Refining a minibinder against a betaproteobacterial transcriptional repressor

Target, a transcriptional repressor from Betaproteobacteria (possibly one domain of it): MAFVYCMDEQRNYCFSLSRFPDEQRIEVMVRDQLVCKVDDVSMTLDGRTMRVALDSTVAARLDGESSYVIELNATEEDLLGVRAALQKIFEGRSGLRIVESGER

Starting design, a 94-residue minibinder: LVEKIVEVLKLFKKILKKAMKKGSEKLEQKAKNLFYDMIRGSRKDVIYFQDEDDEEGLKELAKALAENAYSEEEYKKRLNNIEKEMKEILKELN

Modelled complex:
């Protein structure tokens, strides 16, 4: 299994993606309580920036927010770990894009 | 503390596999809620994990949770309650 959990204490808001054992779908959780299982998610990891796009049906099942820009307060070591976890979460899916440092 | 967190994470994985195999969405969600409660006991802005076939991923997660706990004593109490509840879920799955 794999997951990434992002907490913003100032806004009292969290965003997480999970891939649990033997699960075919990705689980999206926001605000620690709202959960939706989906086949794929549009996500870009660009340096320390995670950009997430949810379709309107998924957003409505959560808190209505369909677009996330998450700035990770993370060391370089943590970013490598986040990248590896995301690659495992999106195993067999096409929604993940990781921007390399020399790329636009 | 780290070793206990690893034990509870292993217990969580076992519960998830059994609950999914039996089709019990209720017990599956109960276990996930307890897992998220373990995560919320830590003040790290980003927490990540991937599980290989070995324990290294679990140990790294456990270390991060322990090192960033808001209070080590409160976290130990939280973890003990979580373990107790997870054992009850596992018993119900049998």
């Amino acid at each position: 299994m794999a997951f990434v959990y992002c907490m913003d204490e100032q806004r009292n808001y969290c965003f997480s993606l999970s891939r649990f054992p033997d699960e075919q779908r990705i689980e999206v959780m926001v605000r620690d309580q709202l959960v939706c299982k989906v086949d794929d998610v549009s996500m870009t990891l660009d340096g320390r920036t995670m950009r997430v796009a949810l379709d309107s049906t998924v957003a409505a099942r959560l808190d209505g927010e369909s677009s996330y820009v998450i700035e990770l307060n993370a060391t370089e070591e943590d970013l490598l770990g986040v990248r590896a976890a995301l690659q495992k979460i999106f195993e067999g899916r096409s929604g993940l894009r990781i921007v390399e440092s020399g790329e636009r | 503390l780290v070793e206990k967190i690893v034990e509870v994470l292993k217990l969580f994985k076992k519960i998830l596999k059994k609950a999914m195999k039996k089709g019990s969405e209720k017990l599956e969600q109960k276990a996930k809620n307890l897992f998220y409660d373990m995560i919320r006991g830590s003040r790290k802005d980003v927490i990540y994990f991937q599980d290989e076939d070995d324990e290294e991923g679990l140990k790294e997660l456990a270390k991060a949770l322990a090192e960033n706990a808001y209070s080590e004593e409160e976290y130990k109490k939280r973890l003990n309650n979580i373990e107790k509840e997870m054992k009850e879920i596992l018993k119900e799955l049998n």

The site centred on the target's N-terminal strand. Binder residues 45 to 51 ran alongside it, making backbone hydrogen bonds to target Met1, Phe3, Tyr5 and Met7. The binder's second helix covered target Phe3, Tyr5 and Phe20, while its first helix met target Met1 and the loop from Phe20 to Glu23. All structures and outcomes here are computed predictions, plausible but untested by experiment.

Each design was made from the incumbent, the best design so far. Substitutions were always in the binder, and target residues are marked as such.

1. Glutamine in place of Leu16, isoleucine in place of Val46 and leucine in place of Asp51 came out behind in the prediction. Ile46, on the strand, added target Ala74, and Leu51 kept its backbone bond to target Met1. However, binder Lys13 and Lys17 lost their contacts, so a looser first helix may have outweighed the added packing.

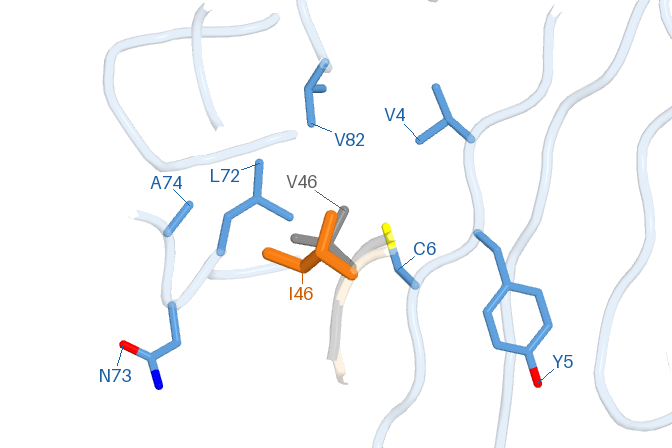
Isoleucine (orange) in place of Val46 (gray), with target residues including Leu72, Asn73 and Ala74 in blue. Throughout, dashed lines are the polar contacts of just the one model drawn; the text goes by what most predictions agree on, which may be fewer bonds.

2. With leucine in place of Lys13, methionine in place of Phe35 and phenylalanine in place of Asp45, predicted affinity hardly moved. Leu13 still touched target Met1, while Met35 kept target Phe3 but lost Phe20. Phe45 traded its hydrogen bonds for packing against target Met7, perhaps an even exchange.

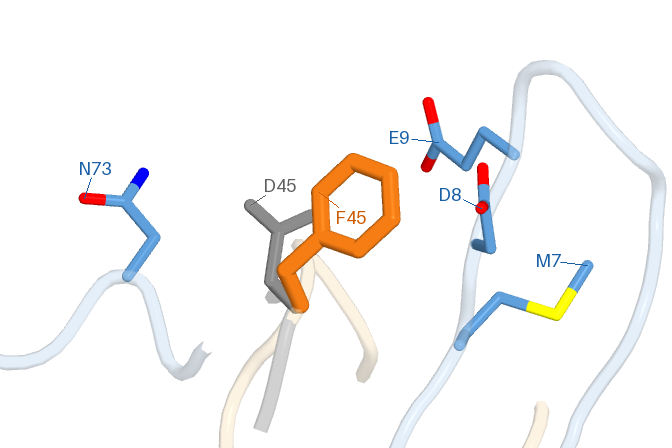
Phenylalanine in place of Asp45, near target Met7 and Asn73.

3. Valine in place of Lys32, histidine in place of Tyr36, tryptophan in place of Ile47 and valine in place of Gln50 ranked level with the incumbent. The second helix lost its salt bridge to target Glu27. In possible compensation, His36 hydrogen-bonded to target Asp32, and both His36 and Trp47 lay against target Tyr5.

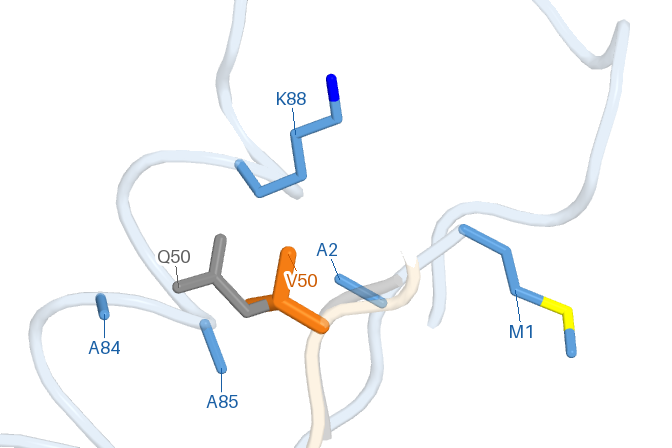
Valine in place of Gln50, with target Ala84, Ala85 and Lys88.

4. Glutamate in place of Gln50 left predicted affinity about the same. At the end of the strand, glutamine had touched target Ala2, Ala84, Ala85 and Lys88. Glutamate kept only target Ala84 and formed no salt bridge with the lysine, suggesting that these contacts contributed little.

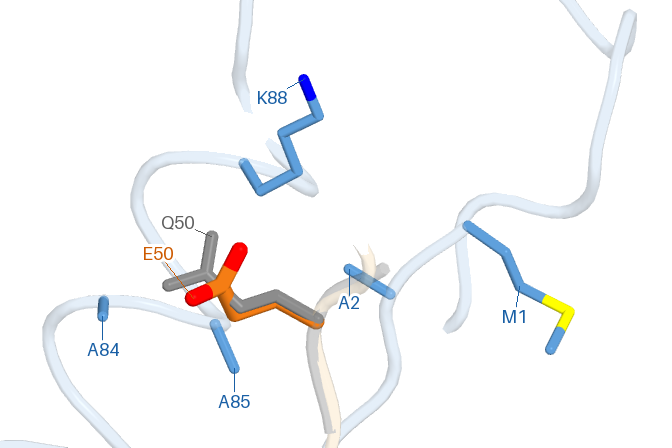
Glutamate in place of Gln50, with target Ala2, Ala84, Ala85 and Lys88.

5. Histidine in place of Met20 made no clear difference in silico. The methionine, on the first helix, had rested along target Pro21, Asp22 and Glu23. Histidine met only target Asp22 but hydrogen-bonded to its backbone, which may have offset the smaller footprint.

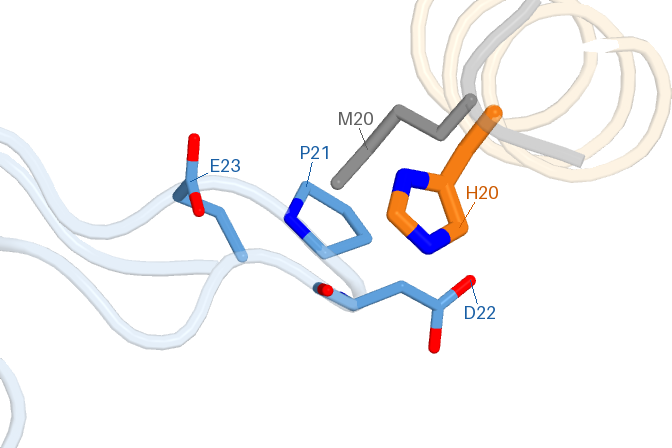
Histidine in place of Met20, beside target Pro21, Asp22 and Glu23.

6. Predicted affinity fell with this design's methionine in place of Ile47, isoleucine in place of Phe49, glutamate in place of Leu61 and serine in place of Tyr70. Positions 47 and 61 both let go of target Phe3, Ile49 no longer reached target Met1, and Ser70 lost the hydrogen bond to target Glu9. Thinning the nonpolar cover around target Phe3 while adding a charge nearby was a plausible cause.

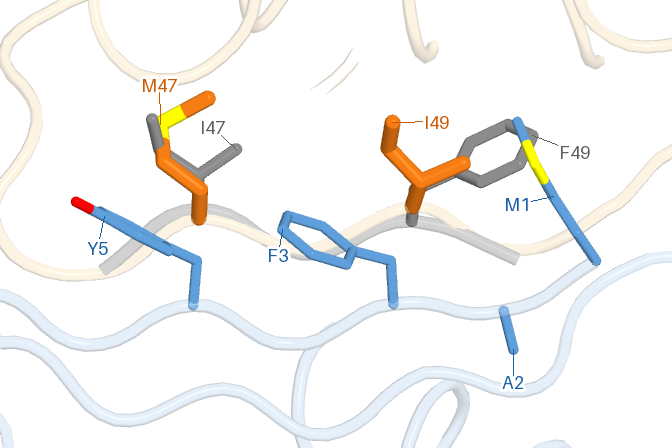
Isoleucine in place of Phe49 and methionine in place of Ile47, with target Met1, Phe3 and Tyr5.

7. Isoleucine in place of Phe12, tyrosine in place of Asp45, glutamate in place of Phe49 and tryptophan in place of Gln50 underperformed in silico. Ile12 lost target Met1 and Phe20, and the backbone bonds from positions 45 and 49 disappeared. Although Trp50 bonded to the backbone of target Met1, the strand pairing seemed to have partly come apart.

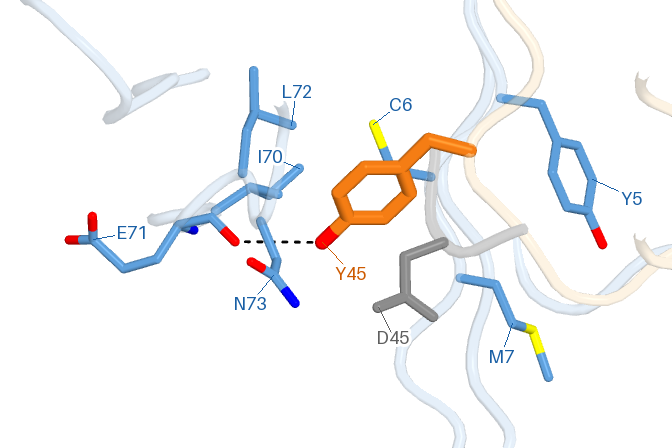
Tyrosine in place of Asp45, near target Tyr5, Cys6, Met7 and Asn73.

8. A design with glutamine in place of Lys32, tryptophan in place of Phe35, tyrosine in place of Phe49 and isoleucine in place of Gln50 roughly matched the incumbent in the prediction. Tyr49 preserved the backbone bond and the packing against target Met1 and Phe3, suggesting that another aromatic ring could serve there. The salt bridge to target Glu27 again vanished without a net cost.

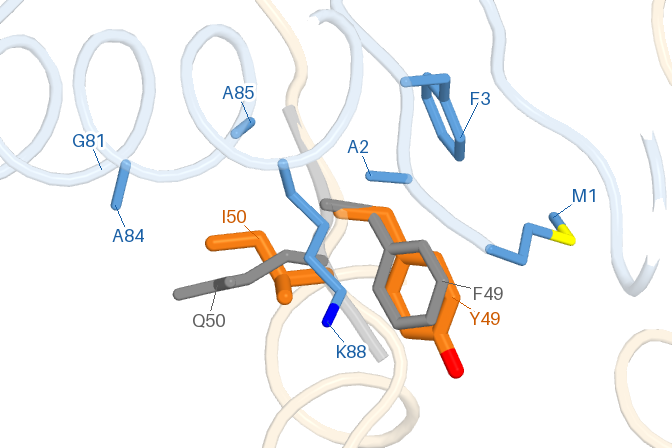
Isoleucine in place of Gln50 and tyrosine in place of Phe49, with target Met1, Phe3, Ala84 and Ala85.

9. With serine in place of Asp45, predicted affinity held steady. This loop residue lost its hydrogen bond to target Asn73 but kept the backbone bond to target Met7, so the aspartate side chain appeared dispensable.

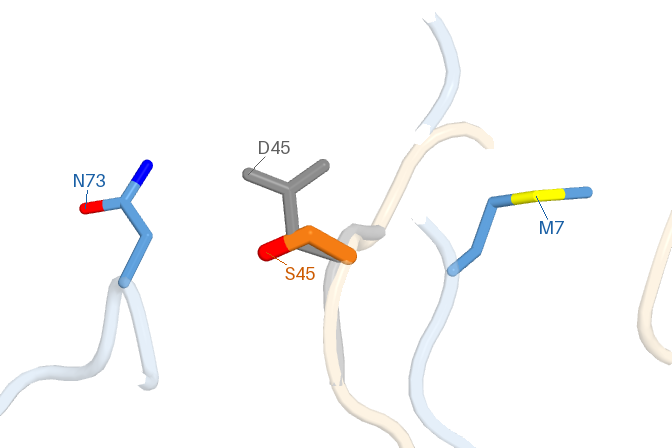
Serine in place of Asp45, with target Met7 and Asn73.

10. Tyrosine in place of Phe12, glutamate in place of both Lys32 and Tyr36, and methionine in place of Leu61 ranked worse. Glu32 set a negative charge beside target Glu27, turning a salt bridge into a likely repulsion, and neither Tyr12 nor Met61 stayed in contact with the target. New hydrogen bonds from Glu36 to target Tyr5 and Gln33 apparently did not compensate.

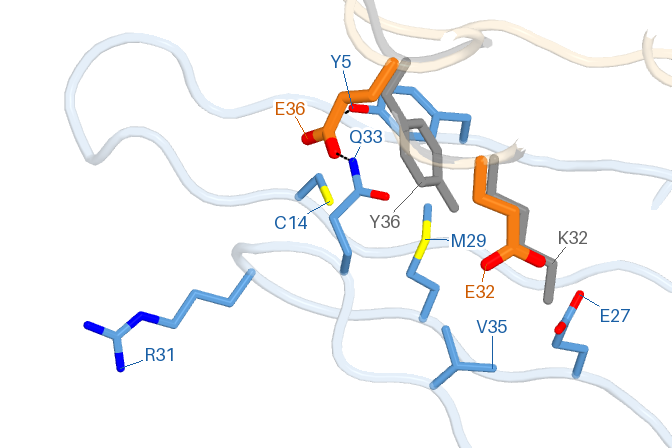
Glutamate in place of Tyr36 and Lys32, near target Tyr5, Glu27 and Gln33, with the old binder laid onto the new pose.

11. Alanine in place of both Phe12 and Lys44, isoleucine in place of Tyr36 and threonine in place of Ile47 came out about even in the prediction. Ala12 lost its contacts, and the polar links from positions 36 and 44 to target Glu27 and Asp78 disappeared. Binder Met20 and Phe35 picked up target Phe20 and Met1, respectively, perhaps covering for the missing ring at position 12.

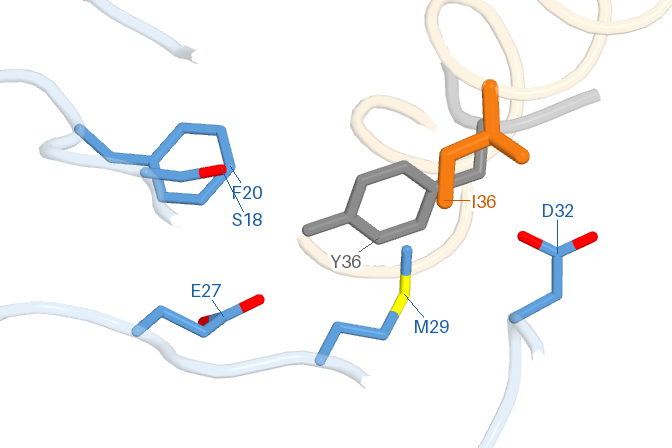
Isoleucine in place of Tyr36, near target Glu27 and Met29.

12. With leucine in place of both Glu28 and Asp51, tryptophan in place of Phe35 and valine in place of Tyr36, predicted affinity was lower. Leu28 met target Phe20, and binder Glu25 took over the salt bridge to target Lys37. Binder Phe12, Lys13 and Lys17 each lost a contact, a loosening of the first helix that recalled design 1, which also carried Leu51.

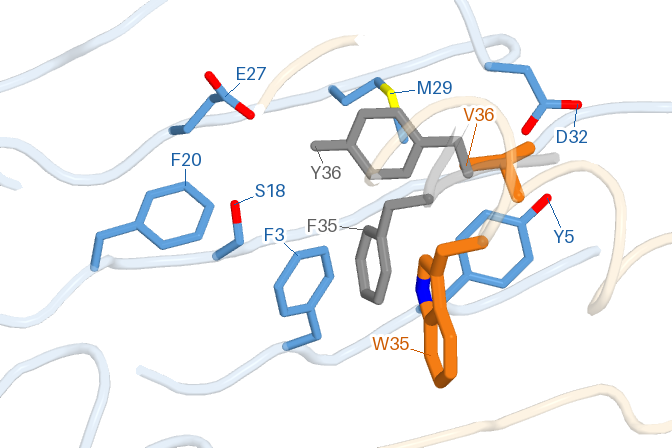
Valine in place of Tyr36 and tryptophan in place of Phe35, with target Phe3, Tyr5, Phe20 and Asp32.

13. Aspartate in place of Glu28, with isoleucine in place of both Arg43 and Lys44, ranked about the same. The shorter acid still paired with target Lys37. In the binder's loop, Arg43 had only grazed target Glu9, and losing the salt bridge from Lys44 to target Asp78 brought no evident penalty.

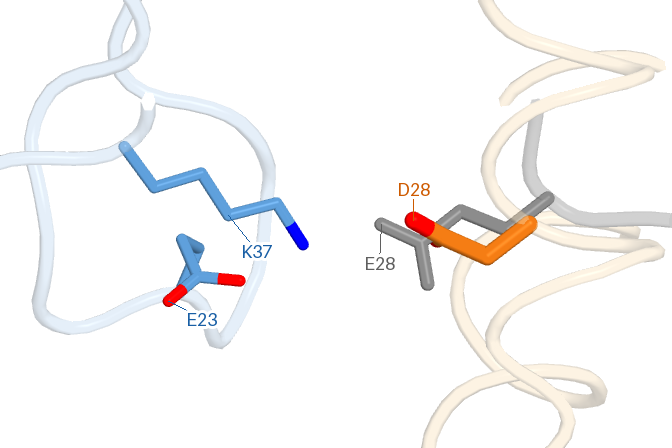
Aspartate in place of Glu28, with target Glu23 and Lys37.

14. Leucine in place of Ile39 outperformed the starting design in silico and became the incumbent. Both side chains reached from the second helix to target Phe3 and Tyr5, but binder Tyr36 and Ile47 now also closed around target Tyr5. Leucine branches farther from the backbone and generally suits helices better, which may have let this cluster settle more snugly.

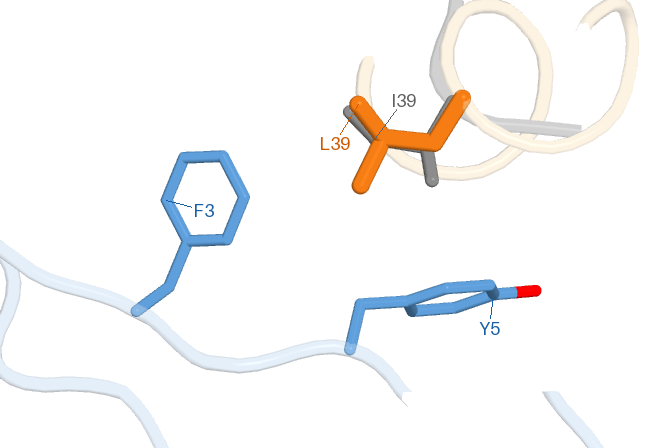
Leucine in place of Ile39, with target Phe3 and Tyr5.

15. Glutamine in place of Phe12 came out behind the new incumbent in the prediction. The ring had lain against target Met1 and Phe20, whereas glutamine only brushed the latter, and binder Lys13, Leu16 and Lys17 lost contacts too. Phe12 probably helped seat the first helix, although design 11 had absorbed its loss amid other changes.

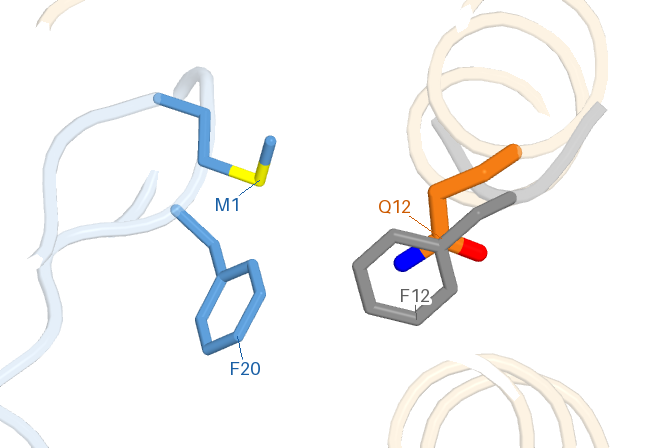
Glutamine in place of Phe12, with target Met1 and Phe20.

16. With arginine in place of Gln29, histidine in place of both Asn33 and Phe49, and glutamine in place of Glu52, predicted affinity rose, and all four were carried forward. Arg29, on the second helix, gained a hydrogen bond to the backbone of target Gln33. His49 kept the old ring's contacts with target Met1 and Phe3, while His33 and Gln52 had little or no contact. No single substitution could be credited.

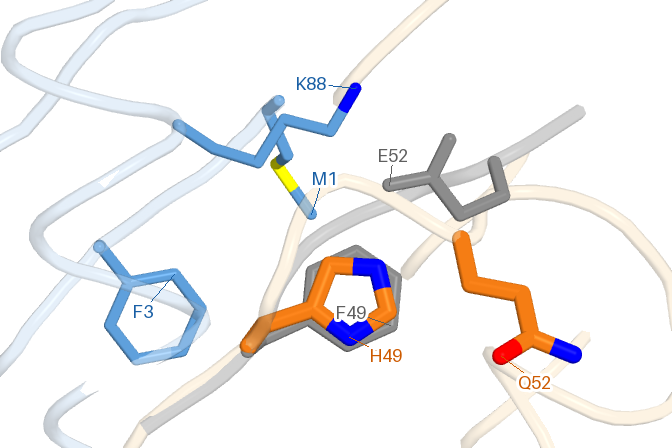
Histidine in place of Phe49 and glutamine in place of Glu52, with target Met1, Phe3 and Lys88.

17. Isoleucine in place of Leu61 ranked worse. Either residue touched target Phe3 from the third helix, so the contacts did not explain the result. As at position 39, branching close to the backbone may have fitted less well.

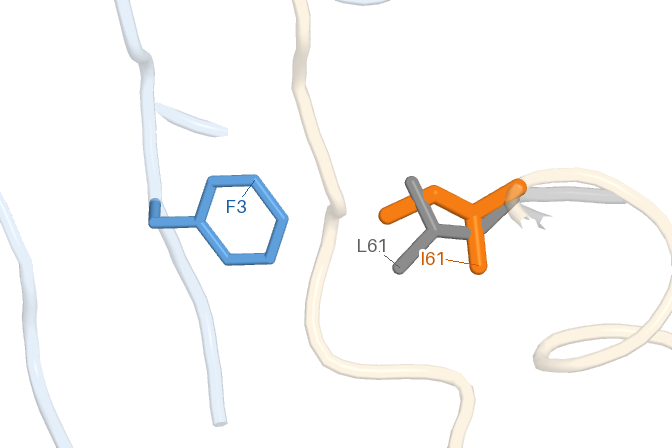
Isoleucine in place of Leu61, beside target Phe3.

18. Aspartate in place of Tyr70 left predicted affinity essentially unchanged. This loop position lost its hydrogen bond and packing with target Glu9, but binder Arg43 formed a salt bridge to that glutamate, possibly making up the difference.

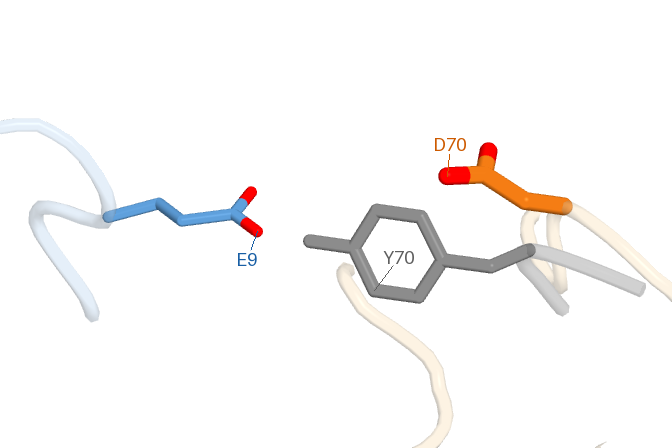
Aspartate in place of Tyr70, with target Glu9.

19. Isoleucine in place of Leu16, with asparagine in place of both Met20 and Lys44, came out ahead in the prediction and became the incumbent. Position 16 shifted from target Phe20 to Pro21, Asn20 only skimmed the target's loop, and Asn44 gave up the salt bridge to target Asp78. Binder Gln50 regained target Lys88, but the contacts offered no clear reason for the improvement.

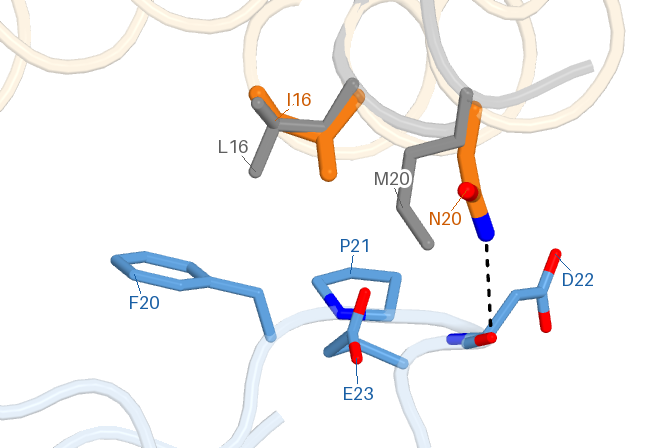
Asparagine in place of Met20 and isoleucine in place of Leu16, along target Phe20 to Glu23.

Design 19 was the best overall, ranking far better than the start, with a confidently predicted interface. It combined Leu39 from design 14; Arg29, His33, His49 and Gln52 from design 16; and its own Ile16, Asn20 and Asn44.

Final sequence: LVEKIVEVLKLFKKIIKKANKKGSEKLERKAKHLFYDMLRGSRNDVIYHQDQDDEEGLKELAKALAENAYSEEEYKKRLNNIEKEMKEILKELN

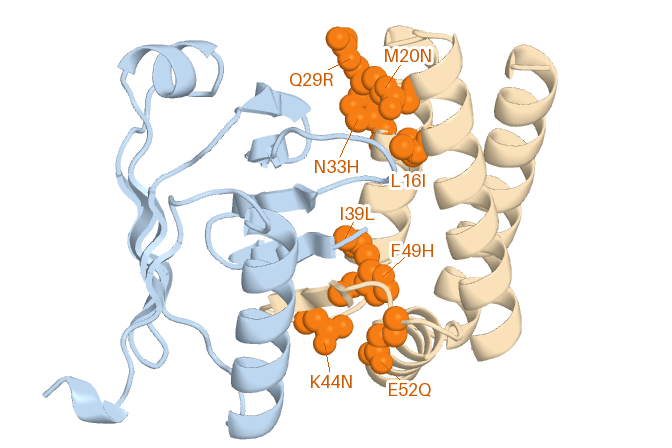
The whole final complex, with the target pale blue, the binder pale orange and side chains that differ from the start as orange spheres.

The predictions favored a binder that paired a strand with the target's N-terminal strand and enclosed target Phe3 and Tyr5 in largely nonpolar side chains. Single substitutions gave the clearest guidance: leucine over isoleucine at binder positions 39 and 61, and phenylalanine over glutamine at position 12, against target Met1 and Phe20. Position 49 appeared to need a ring, whether phenylalanine, tyrosine or histidine. Binder Phe35 and Ile47 completed the cluster but tolerated some replacements. Binder Tyr48 lay against the target helix at Asp78, Gly81 and Val82, though it was never varied.

The rim was more forgiving, with binder positions 20, 44, 45, 50 and 70 accepting other polar residues without predicted loss. The features to avoid, each seen only in combined substitutions, were glutamate at binder positions 49 or 61 near target Phe3, glutamate at binder position 32 facing target Glu27, and leucine at binder position 51.